An arginine at the end of a helix marks this site on a YpoC-like domain-containing protein from Staphylococcus. The second heavy-chain loop of the starting antibody Fv holds it through hydrogen bonds and a salt bridge, while the other loops meet a mostly helical surface of acidic, polar and hydrophobic side chains. None of these binders has been made or tested, and all structures and binding outcomes are predictions.

Target sequence: MIDYKSQFLDLEHQLDALATKRLVGKPPSFELLDDYYHLLISYFKDINHISSIEALDDVHLIIKPFNLEERLTYILQRKHHYMGYQQMKTLKSELIKMHAAYRVRYEDDGAS

Starting Fv: VH: QVQLQESGPGLVKPSETLSLTCTVSGFSVSGYNFHWVRQAPGKGLEWLGVIWYDGSTDYNTPFTSRLTISVDTSKNQFSLKLSSVTAADTAVYYCARYFIDYFSHWGQGTLVTVSS VL: EIVLTQSPDFQSVTPKEKVTITCRASQSIDDYLHWYQQKPDQSPKLLIKHASTLESGIPSRFSGSGSGTDFTLTINSLEAEDAATYYCQQYWGGRITFGQGTKLEIK

Here is the predicted structure of the unmutated complex.
């Protein structure tokens, strides 16, 4: 079963190949960028044990980066833009680090 | 409590620049996203653009050459300038906060009339 | 760009009737569709988010349904204060767009 880290690396490998041709943010990259966005949102929901991002106002999130709501708005509107891709990678890395820190502190098993 | 309030001249002459300010209370403009939306009399809502938390902007396609959105963190305000206005730019202008994928907060709106 | 088309543009309605307004997207937007109410001389007010989630403080006579391309706003027993213009709005992978609006008036 493919974990989130493997899937992110696979998409990043393909998108970084397009980046060397300056094609990230152009039509050839759009489907990969949509896939990256969906993977990021799925990961965020899974690590917080929520089924939808529409509930963000009403729930205490376990893993919540600073300014998450504004960053999600940015990402959704700009997911077909090079800077949108950069922000998605930044948020992904923050979520991974924060989730790893949470598991060490509170879950004592580090399960995949 | 987040509150947004538009201010600016209600009358602008053709060919001049329409200039509006939105004053934000309840939190800092620094690090947040803000939008402008307008509505011509008897017409529907039209999104104009956004200023992002990183200071960059996106403008709706018809406005890319005439619209500037900026922020003044010292006054906790963001602003709209629309150059070379015509009667077609007569509208109620709203500042708004967008939460993820919907508008959660709106200002009360200010009517700007473009007339000689 | 995603175009939202509302139907009808205008409807004259009798209090206590059930009212249905539709919004159709030019391509699939999953449930990323929102409904606003705008009364005369007022700013828009969020009614329903994500196709079917009622905003806090909105009367339960309002409901929303749909996904993909076809969406419906329903008022199950119209009240006089529901005379307003209703807009759908989407934000899926690009620019924010609104439907053209549906005006409800009381007979």
């Amino acid at each position: 079963m493919i974990d989130y880290k493997s899937q992110f690396l696979d998409l990043e490998h393909q998108l970084d190949a397009l980046a060397t041709k300056r094609l990230v943010g152009k039509p050839p990259s759009f489907e990969l960028l949509d896939d990256y966005y969906h993977l990021l949102i799925s990961y965020f929901k899974d690590i917080n044990h929520i089924s939808s991002i529409e509930a963000l106002d009403d729930v205490h999130l376990i893993i919540k980066p600073f300014n998450l709501e504004e960053r999600l708005t940015y990402i959704l509107q700009r997911k077909h833009h090079y800077m949108g891709y950069q922000q998605m990678k930044t948020l992904k890395s923050e979520l991974i680090k924060m989730h790893a820190a949470y598991r060490v502190r509170y879950e004592d098993d580090g399960a995949s | 409590q987040v509150q947004l309030q538009e201010s600016g001249p209600g009358l602008v002459k053709p060919s001049e620049t329409l200039s509006l300010t939105c004053t934000v209370s309840g939190f800092s403009v620094s690090g947040y996203n803000f939008h402008w939306v307008r509505q011509a009399p008897g017409k529907g809502l039209e999104w104009l653009g956004v200023i992002w938390y990183d200071g960059s902007t996106d403008y709706n396609t018809p406005f890319t050459s005439r619209l500037t959105i900026s922020v003044d963190t010292s006054k906790n305000q963001f602003s709209l300038k629309l150059s070379s206005v015509t009667a077609a730019d007569t509208a109620v202008y709203y500042c708004a906060r967008y939460f993820i994928d919907y508008f959660s907060h709106w200002g009360q709106g200010t009517l700007v009339t473009v007339s000689s | 760009e995603i175009v939202l088309t509302q139907s009808p543009d205008f409807q004259s309605v009798t209090p206590k009737e059930k009212v249905t307004i539709t919004c159709r997207a030019s391509q699939s937007i999953d449930d990323y569709l929102h409904w606003y109410q705008q009364k005369p001389d007022q700013s828009p007010k969020l009614l329903i988010k994500h196709a079917s989630t009622l905003e806090s403080g909105i009367p339960s006579r309002f409901s929303g349904s749909g996904s993909g391309t076809d969406f419906t706003l329903t008022i199950n027993s119209l009240e006089a204060e529901d005379a307003a213009t209703y807009y759908c709005q989407q934000y899926w992978g690009g620019r924010i767009t609104f439907g053209q609006g549906t005006k409800l008036e009381i007979k």

Binder residues carry H: for the heavy chain or L: for the light chain and are numbered sequentially along each. Target residues, such as that arginine, Arg78, have no prefix. Each design is built on and compared with the current lead, initially the starting Fv.

## Design 1: H:V50L

The H:V50L variant is predicted to bind less tightly than the current lead. H:Val50, in CDR-H2, only grazes Gln77. Leucine yields no reliable pose, so crowding by the longer side chain is just a guess. Valine stays.

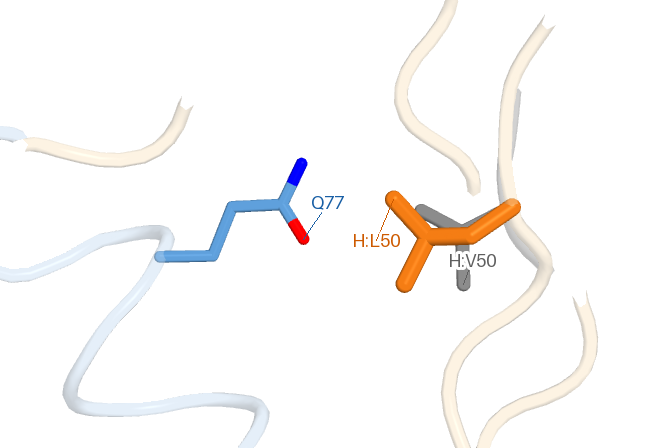
H:V50L is laid onto the earlier pose, with the old side chain gray, the new one orange and target Gln77 blue. The close-ups each come from a single predicted structure, whose polar contacts are dashed; only those that persist from model to model count as bonds in the text.

## Design 2: H:S56A + H:I100R

For H:S56A + H:I100R, the prediction is impaired binding. Alanine removes the hydroxyl with which H:Ser56 hydrogen-bonds to Arg78, while arginine puts a charge where H:Ile100, in CDR-H3, rests against Leu56 and Leu72. Either could be responsible, and no dependable structure emerges. Neither is kept.

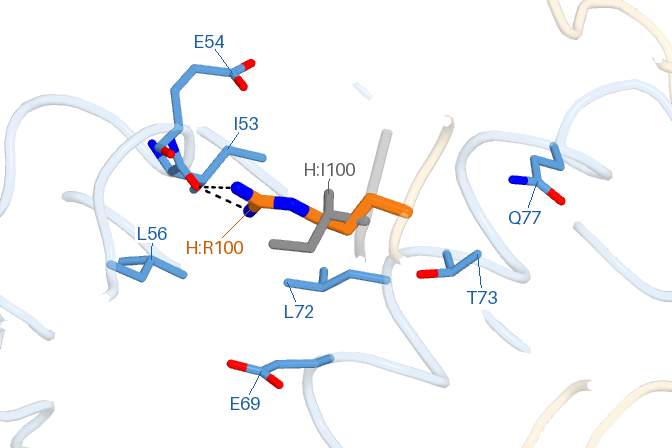
H:I100R is shown with target residues including Leu56, Leu72 and Thr73.

## Design 3: H:N33R

H:N33R is expected to impair binding severely. H:Asn33, in CDR-H1, lies against Glu70 and hydrogen-bonds to its backbone. Arginine near a glutamate looks attractive, but it is probably too long to reproduce that close fit. The variant cannot be placed with confidence and is dropped.

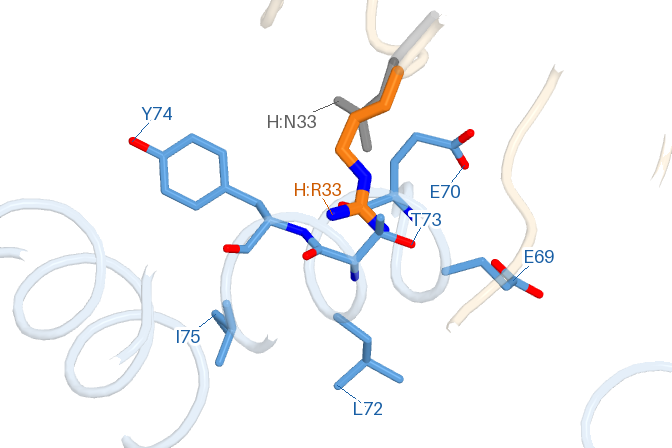
H:N33R is overlaid on the earlier pose near target Glu69, Glu70, Thr73 and Tyr74.

## Design 4: H:N33S + H:Y53S

As a result of H:N33S + H:Y53S, predicted affinity decreases. In the current lead, H:Tyr53 of CDR-H2 covers Glu70, Arg71 and Tyr74 and hydrogen-bonds to Gln87. Serine offers far less surface there, and at H:33 it may fall short of the Glu70 backbone. The pose is uncertain and the effects cannot be separated. Both mutations are discarded.

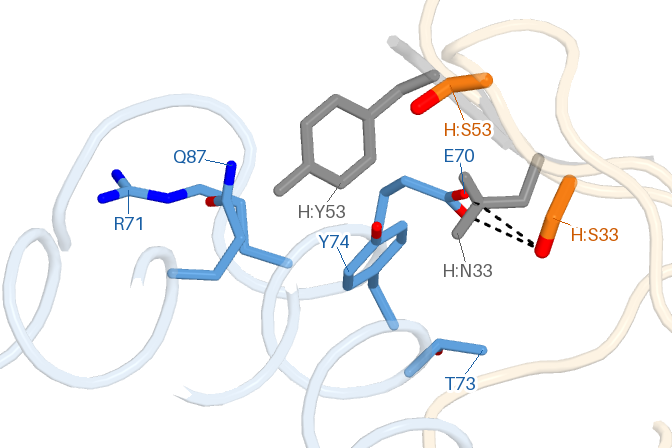
H:N33S + H:Y53S is shown with target Glu70, Arg71, Thr73, Tyr74 and Gln87.

## Design 5: L:Y91A

Carrying L:Y91A, the binder is predicted to attach far more firmly. L:Tyr91, in CDR-L3, presses against Leu76 and Gln77 and hydrogen-bonds to the Gln77 side chain and the backbones of Thr73 and Gln77. Alanine merely brushes Leu76 and Gln77.

The gains appear elsewhere: L:Trp92 now meets Tyr37 and forms a backbone hydrogen bond to Lys79, and L:Thr53 settles against Glu54. The bulky tyrosine may have been keeping its neighbours from seating well, so even a well-connected residue can be a liability. This design becomes the current lead.

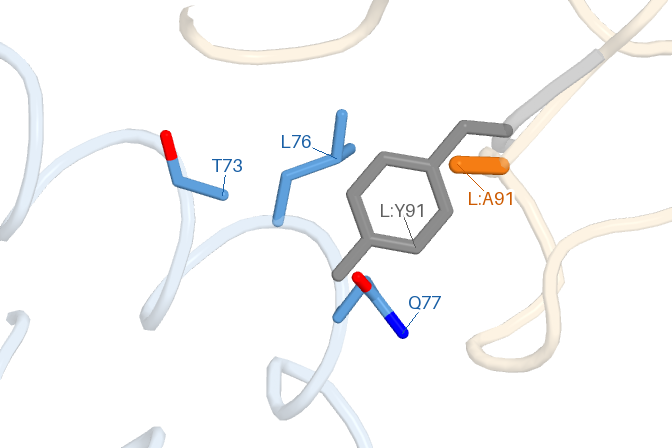
L:Y91A is shown with target Thr73, Leu76 and Gln77.

## Design 6: H:Y98M + H:F99R

In the prediction, the H:Y98M + H:F99R variant binds more tightly than the current lead. Within CDR-H3, H:Met98 lies against Thr73 as the tyrosine did. H:Arg99 forms salt bridges with Asp57 and Glu69, where phenylalanine offered only a nonpolar ring. Elsewhere, L:His50 gains a hydrogen bond to Glu54 and L:Asp30 loses one to His38.

A polar side chain plausibly suits this acidic patch better, though the credit belongs to the pair. Both mutations enter the current lead.

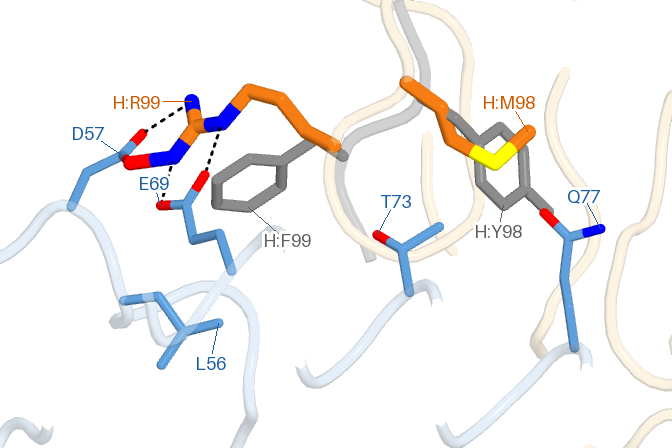
H:Y98M + H:F99R is shown with target residues including Asp57, Glu69 and Thr73.

## Design 7: L:T53F

L:T53F is a predicted wash. L:Thr53, in CDR-L2, both touches Glu54 and hydrogen-bonds to it, whereas phenylalanine can only touch it. A new salt bridge from L:Lys49 to Glu54 and the return of the L:Asp30 bond to His38 may offset the loss. Threonine stays.

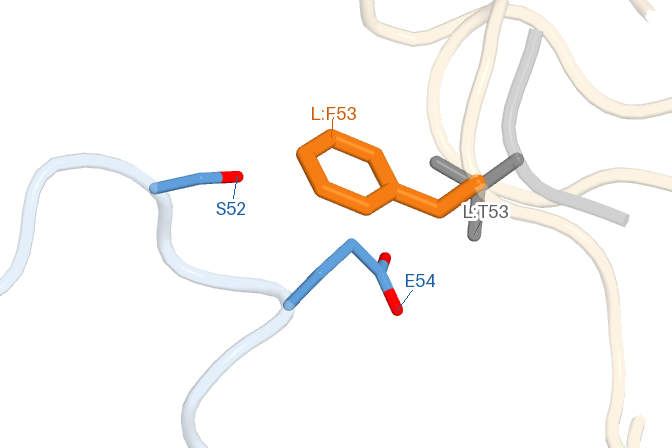
L:T53F is shown with target Ser52 and Glu54.

## Design 8: H:H35N + L:W92I

H:H35N + L:W92I is expected to make little difference to binding. H:His35, in CDR-H1, hardly reaches Gln77, and asparagine makes no lasting contact. L:Trp92 spans Tyr37, His38, Leu76 and Lys79, of which isoleucine keeps only Leu76.

H:Asp101 and L:Tyr32 also leave Leu76, but heavy-chain gains, including a salt bridge from H:Arg97 to Glu69, may compensate. The current lead is unchanged.

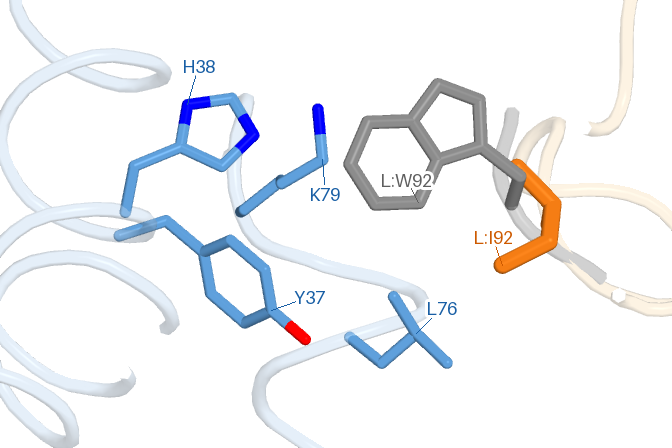
L:W92I is shown with target Tyr37, His38, Leu76 and Lys79.

## Design 9: H:S56R

With H:S56R, computed affinity falls sharply. The small serine hydrogen-bonds to Arg78, and arginine would bring both bulk and a like charge beside it. That explanation is an inference, since the variant has no trustworthy pose. Serine is retained.

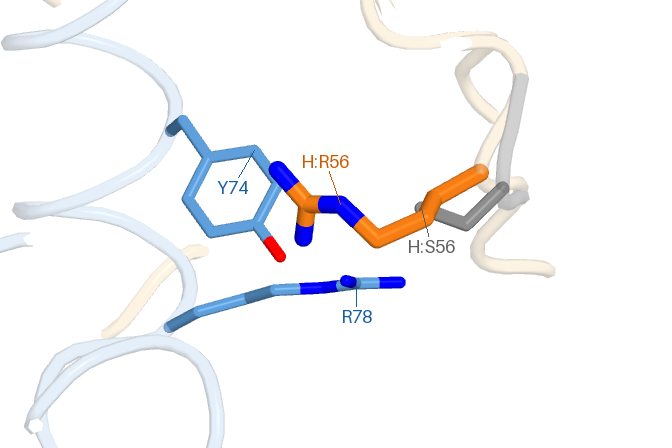
H:S56R is laid onto the earlier pose beside target Tyr74 and Arg78.

## Design 10: H:I100F

Carrying H:I100F, the binder is expected to attach about as firmly as before. H:Ile100 contacts Ile53, Leu56 and Leu72. Phenylalanine trades Leu56 for Leu76 and preserves the backbone hydrogen bond to Thr73, which suggests that this hydrophobic patch accepts more than one nonpolar shape. The current lead keeps isoleucine.

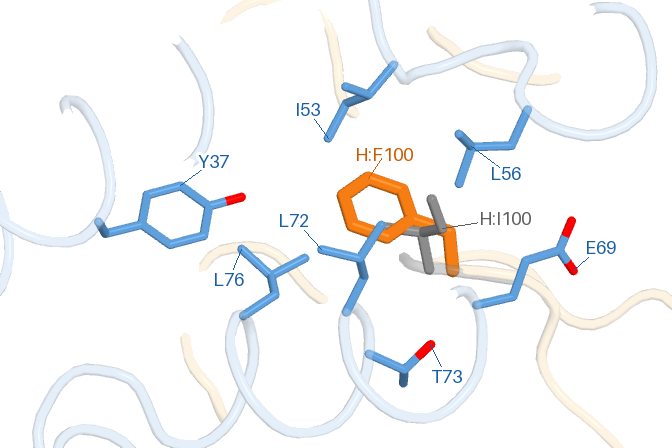
H:I100F is shown with target residues including Ile53, Leu56, Leu72, Thr73 and Leu76.

## Design 11: H:W52H + H:Y53S

The H:W52H + H:Y53S variant is modelled as binding less tightly than the current lead. Histidine keeps the tryptophan's contacts with Tyr74 and Gln77 but loses Thr73, while H:Ser53 only skims Glu70. In neighbouring CDR-H1, hydrogen bonds from H:Gly31 to Asn67 and from H:Asn33 to the Glu70 backbone disappear. Shrinking both CDR-H2 aromatics seems to loosen the adjacent loop too, and neither mutation is kept.

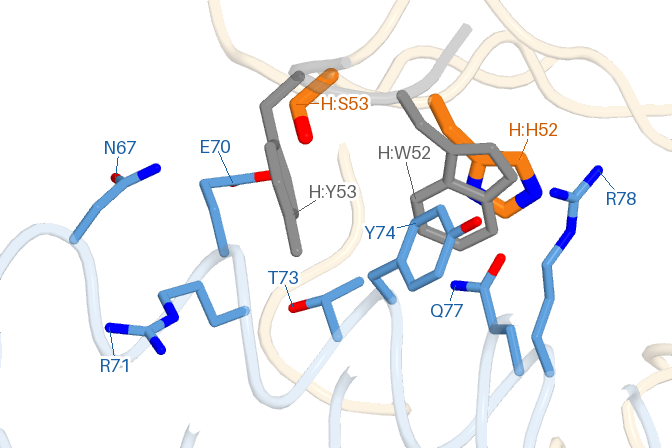
H:W52H + H:Y53S is shown with target residues including Glu70, Arg71, Thr73, Tyr74 and Gln77.

## Design 12: H:N33K

For H:N33K, the prediction is a large impairment. No credible pose remains to show what replaces the asparagine's contacts with Glu70. Lysine fares as arginine did, suggesting that a compact fit against the backbone matters more here than opposite charge. Asparagine stays.

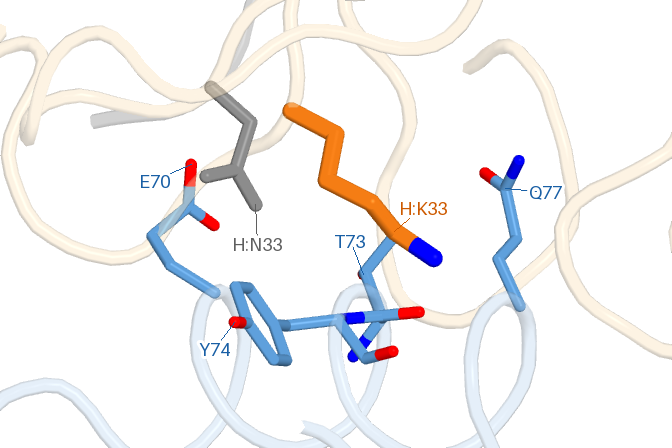
H:N33K is overlaid on the earlier pose with target Glu70, Thr73, Tyr74 and Gln77.

## Design 13: L:W92D

L:W92D is predicted to impair binding. Aspartate forms a salt bridge with Lys79 but gives up the tryptophan's broad contact with Tyr37, His38 and Leu76, and L:Tyr32 also leaves Leu76. Isoleucine at L:92 kept hold of Leu76 and was tolerated alongside H:H35N, so nonpolar cover appears to be worth more than this ion pair. Tryptophan remains.

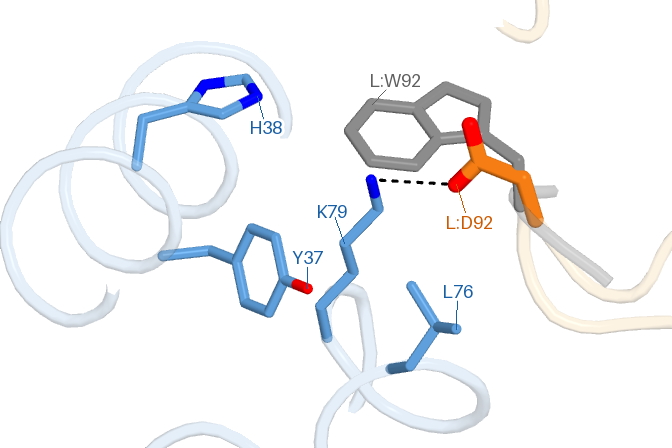
L:W92D is shown with target Tyr37, His38, Leu76 and Lys79.

## Design 14: H:W52Y

As a result of H:W52Y, predicted affinity increases. Tyrosine still lies against Tyr74 and Gln77 but exchanges Thr73 for Arg78. L:Asp30 regains its bond to His38 and L:Tyr32 meets Tyr37, while hydrogen bonds from the H:Asn33 backbone to Glu70 and from H:Asp54 to Tyr74 are lost. The smaller ring may sit better along this end of the helix. This design becomes the current lead.

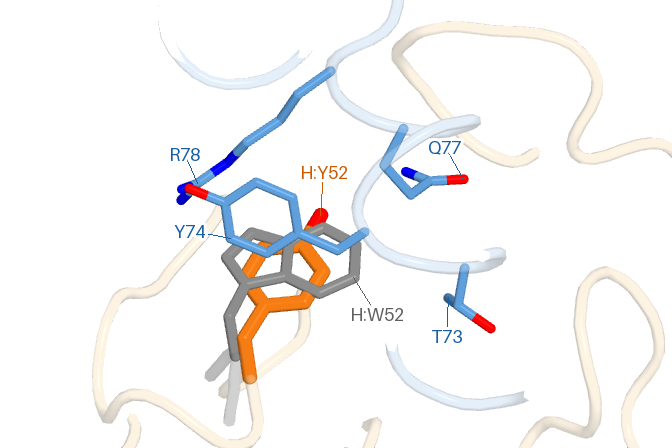
H:W52Y is shown with target Thr73, Tyr74, Gln77 and Arg78.

## Design 15: H:Y52I

Carrying H:Y52I, the binder is expected to attach much less firmly. Its placement is unresolved, but a branched aliphatic side chain probably cannot replace the flat ring lying across Tyr74, Gln77 and Arg78. Hydrophobicity alone seems insufficient here, and tyrosine stays.

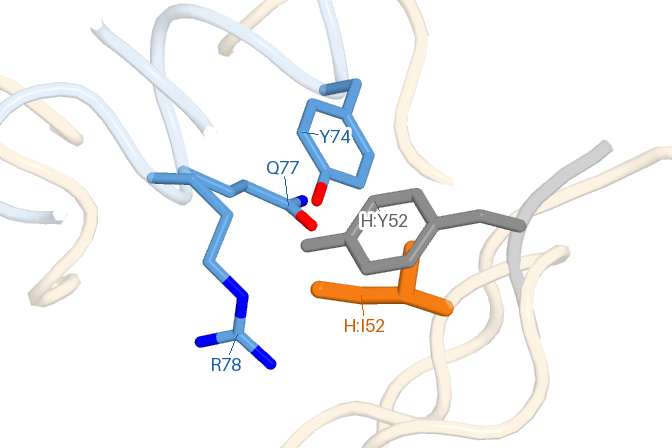
H:Y52I is shown with target Tyr74, Gln77 and Arg78.

## Design 16: H:R99N

Taken alone, H:R99N is predicted to leave binding about as tight as in the current lead. Asparagine gives up the salt bridges to Asp57 and Glu69 and scarcely reaches the latter, while the H:Asn33 backbone regains its bond to Glu70. Those bridges may contribute less than they appear to, which cautions against crediting design 6 to them. Arginine is retained.

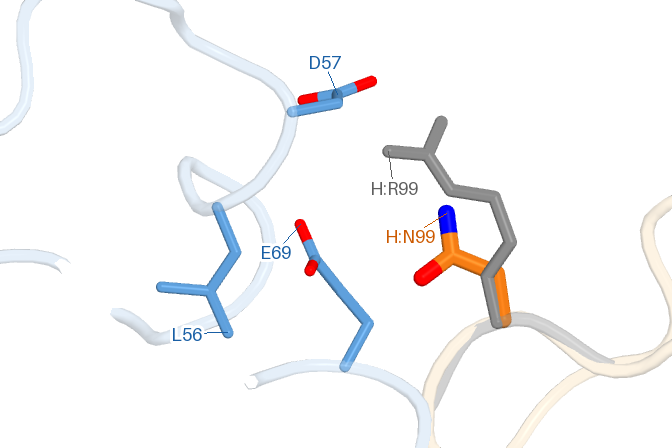
H:R99N is shown with target Leu56, Asp57 and Glu69.

## Design 17: H:R99E

The computed effect of H:R99E is a severe impairment. The salt bridges vanish and the binder adopts a different pose, with glutamate only grazing Asn67. Since neutral asparagine is tolerated, repulsion from Asp57 and Glu69 is a likelier cause than the missing bridges. The mutation is dropped.

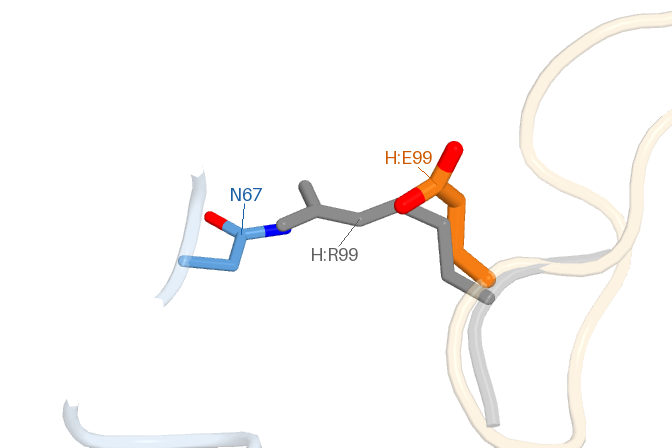
H:R99E is shown near target Asn67, with the old binder laid onto the new pose.

## The final design and what the target favors

The best design overall is design 14, which carries H:W52Y + H:Y98M + H:F99R + L:Y91A. It has a confidently modelled interface and is predicted to bind far better than the starting Fv.

Final Fv: VH: QVQLQESGPGLVKPSETLSLTCTVSGFSVSGYNFHWVRQAPGKGLEWLGVIYYDGSTDYNTPFTSRLTISVDTSKNQFSLKLSSVTAADTAVYYCARMRIDYFSHWGQGTLVTVSS VL: EIVLTQSPDFQSVTPKEKVTITCRASQSIDDYLHWYQQKPDQSPKLLIKHASTLESGIPSRFSGSGSGTDFTLTINSLEAEDAATYYCQQAWGGRITFGQGTKLEIK

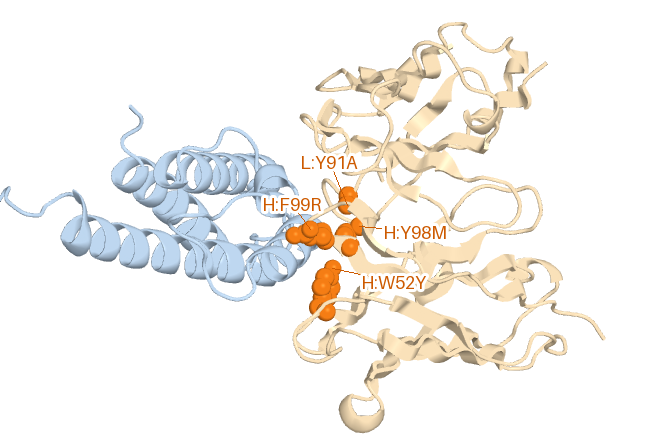
The final complex shows the target in pale blue and the binder in pale orange, with side chains that differ from the start as orange spheres.

Along the helix from Glu70 to Arg78, the predictions favor aromatic rings flanked by compact polar residues. Tyrosine is preferred to tryptophan at H:52, and strongly to isoleucine. H:Tyr53 looks worth keeping, although it is only ever changed in pairs. H:Asn33 and H:Arg97 hold Glu70, while H:Ser56, H:Asp58 and the H:Thr57 backbone hold Arg78.

In CDR-H3, they favor arginine or asparagine at H:99, beside H:Met98 and facing the acidic patch, and isoleucine or phenylalanine at H:100, against Ile53 and Leu72. In the light chain, they favor a small residue at L:91 and a large nonpolar one at L:92, with L:Tyr32 covering Tyr37, Ile53 and Leu76, and CDR-L2 meeting Glu54.

The predictions disfavor leucine at H:50, long positive side chains at H:33 and H:56, and acidic ones at H:99 and L:92. A nearby opposite charge is, on this evidence, a poor reason to give up a close hydrogen bond or broad nonpolar contact.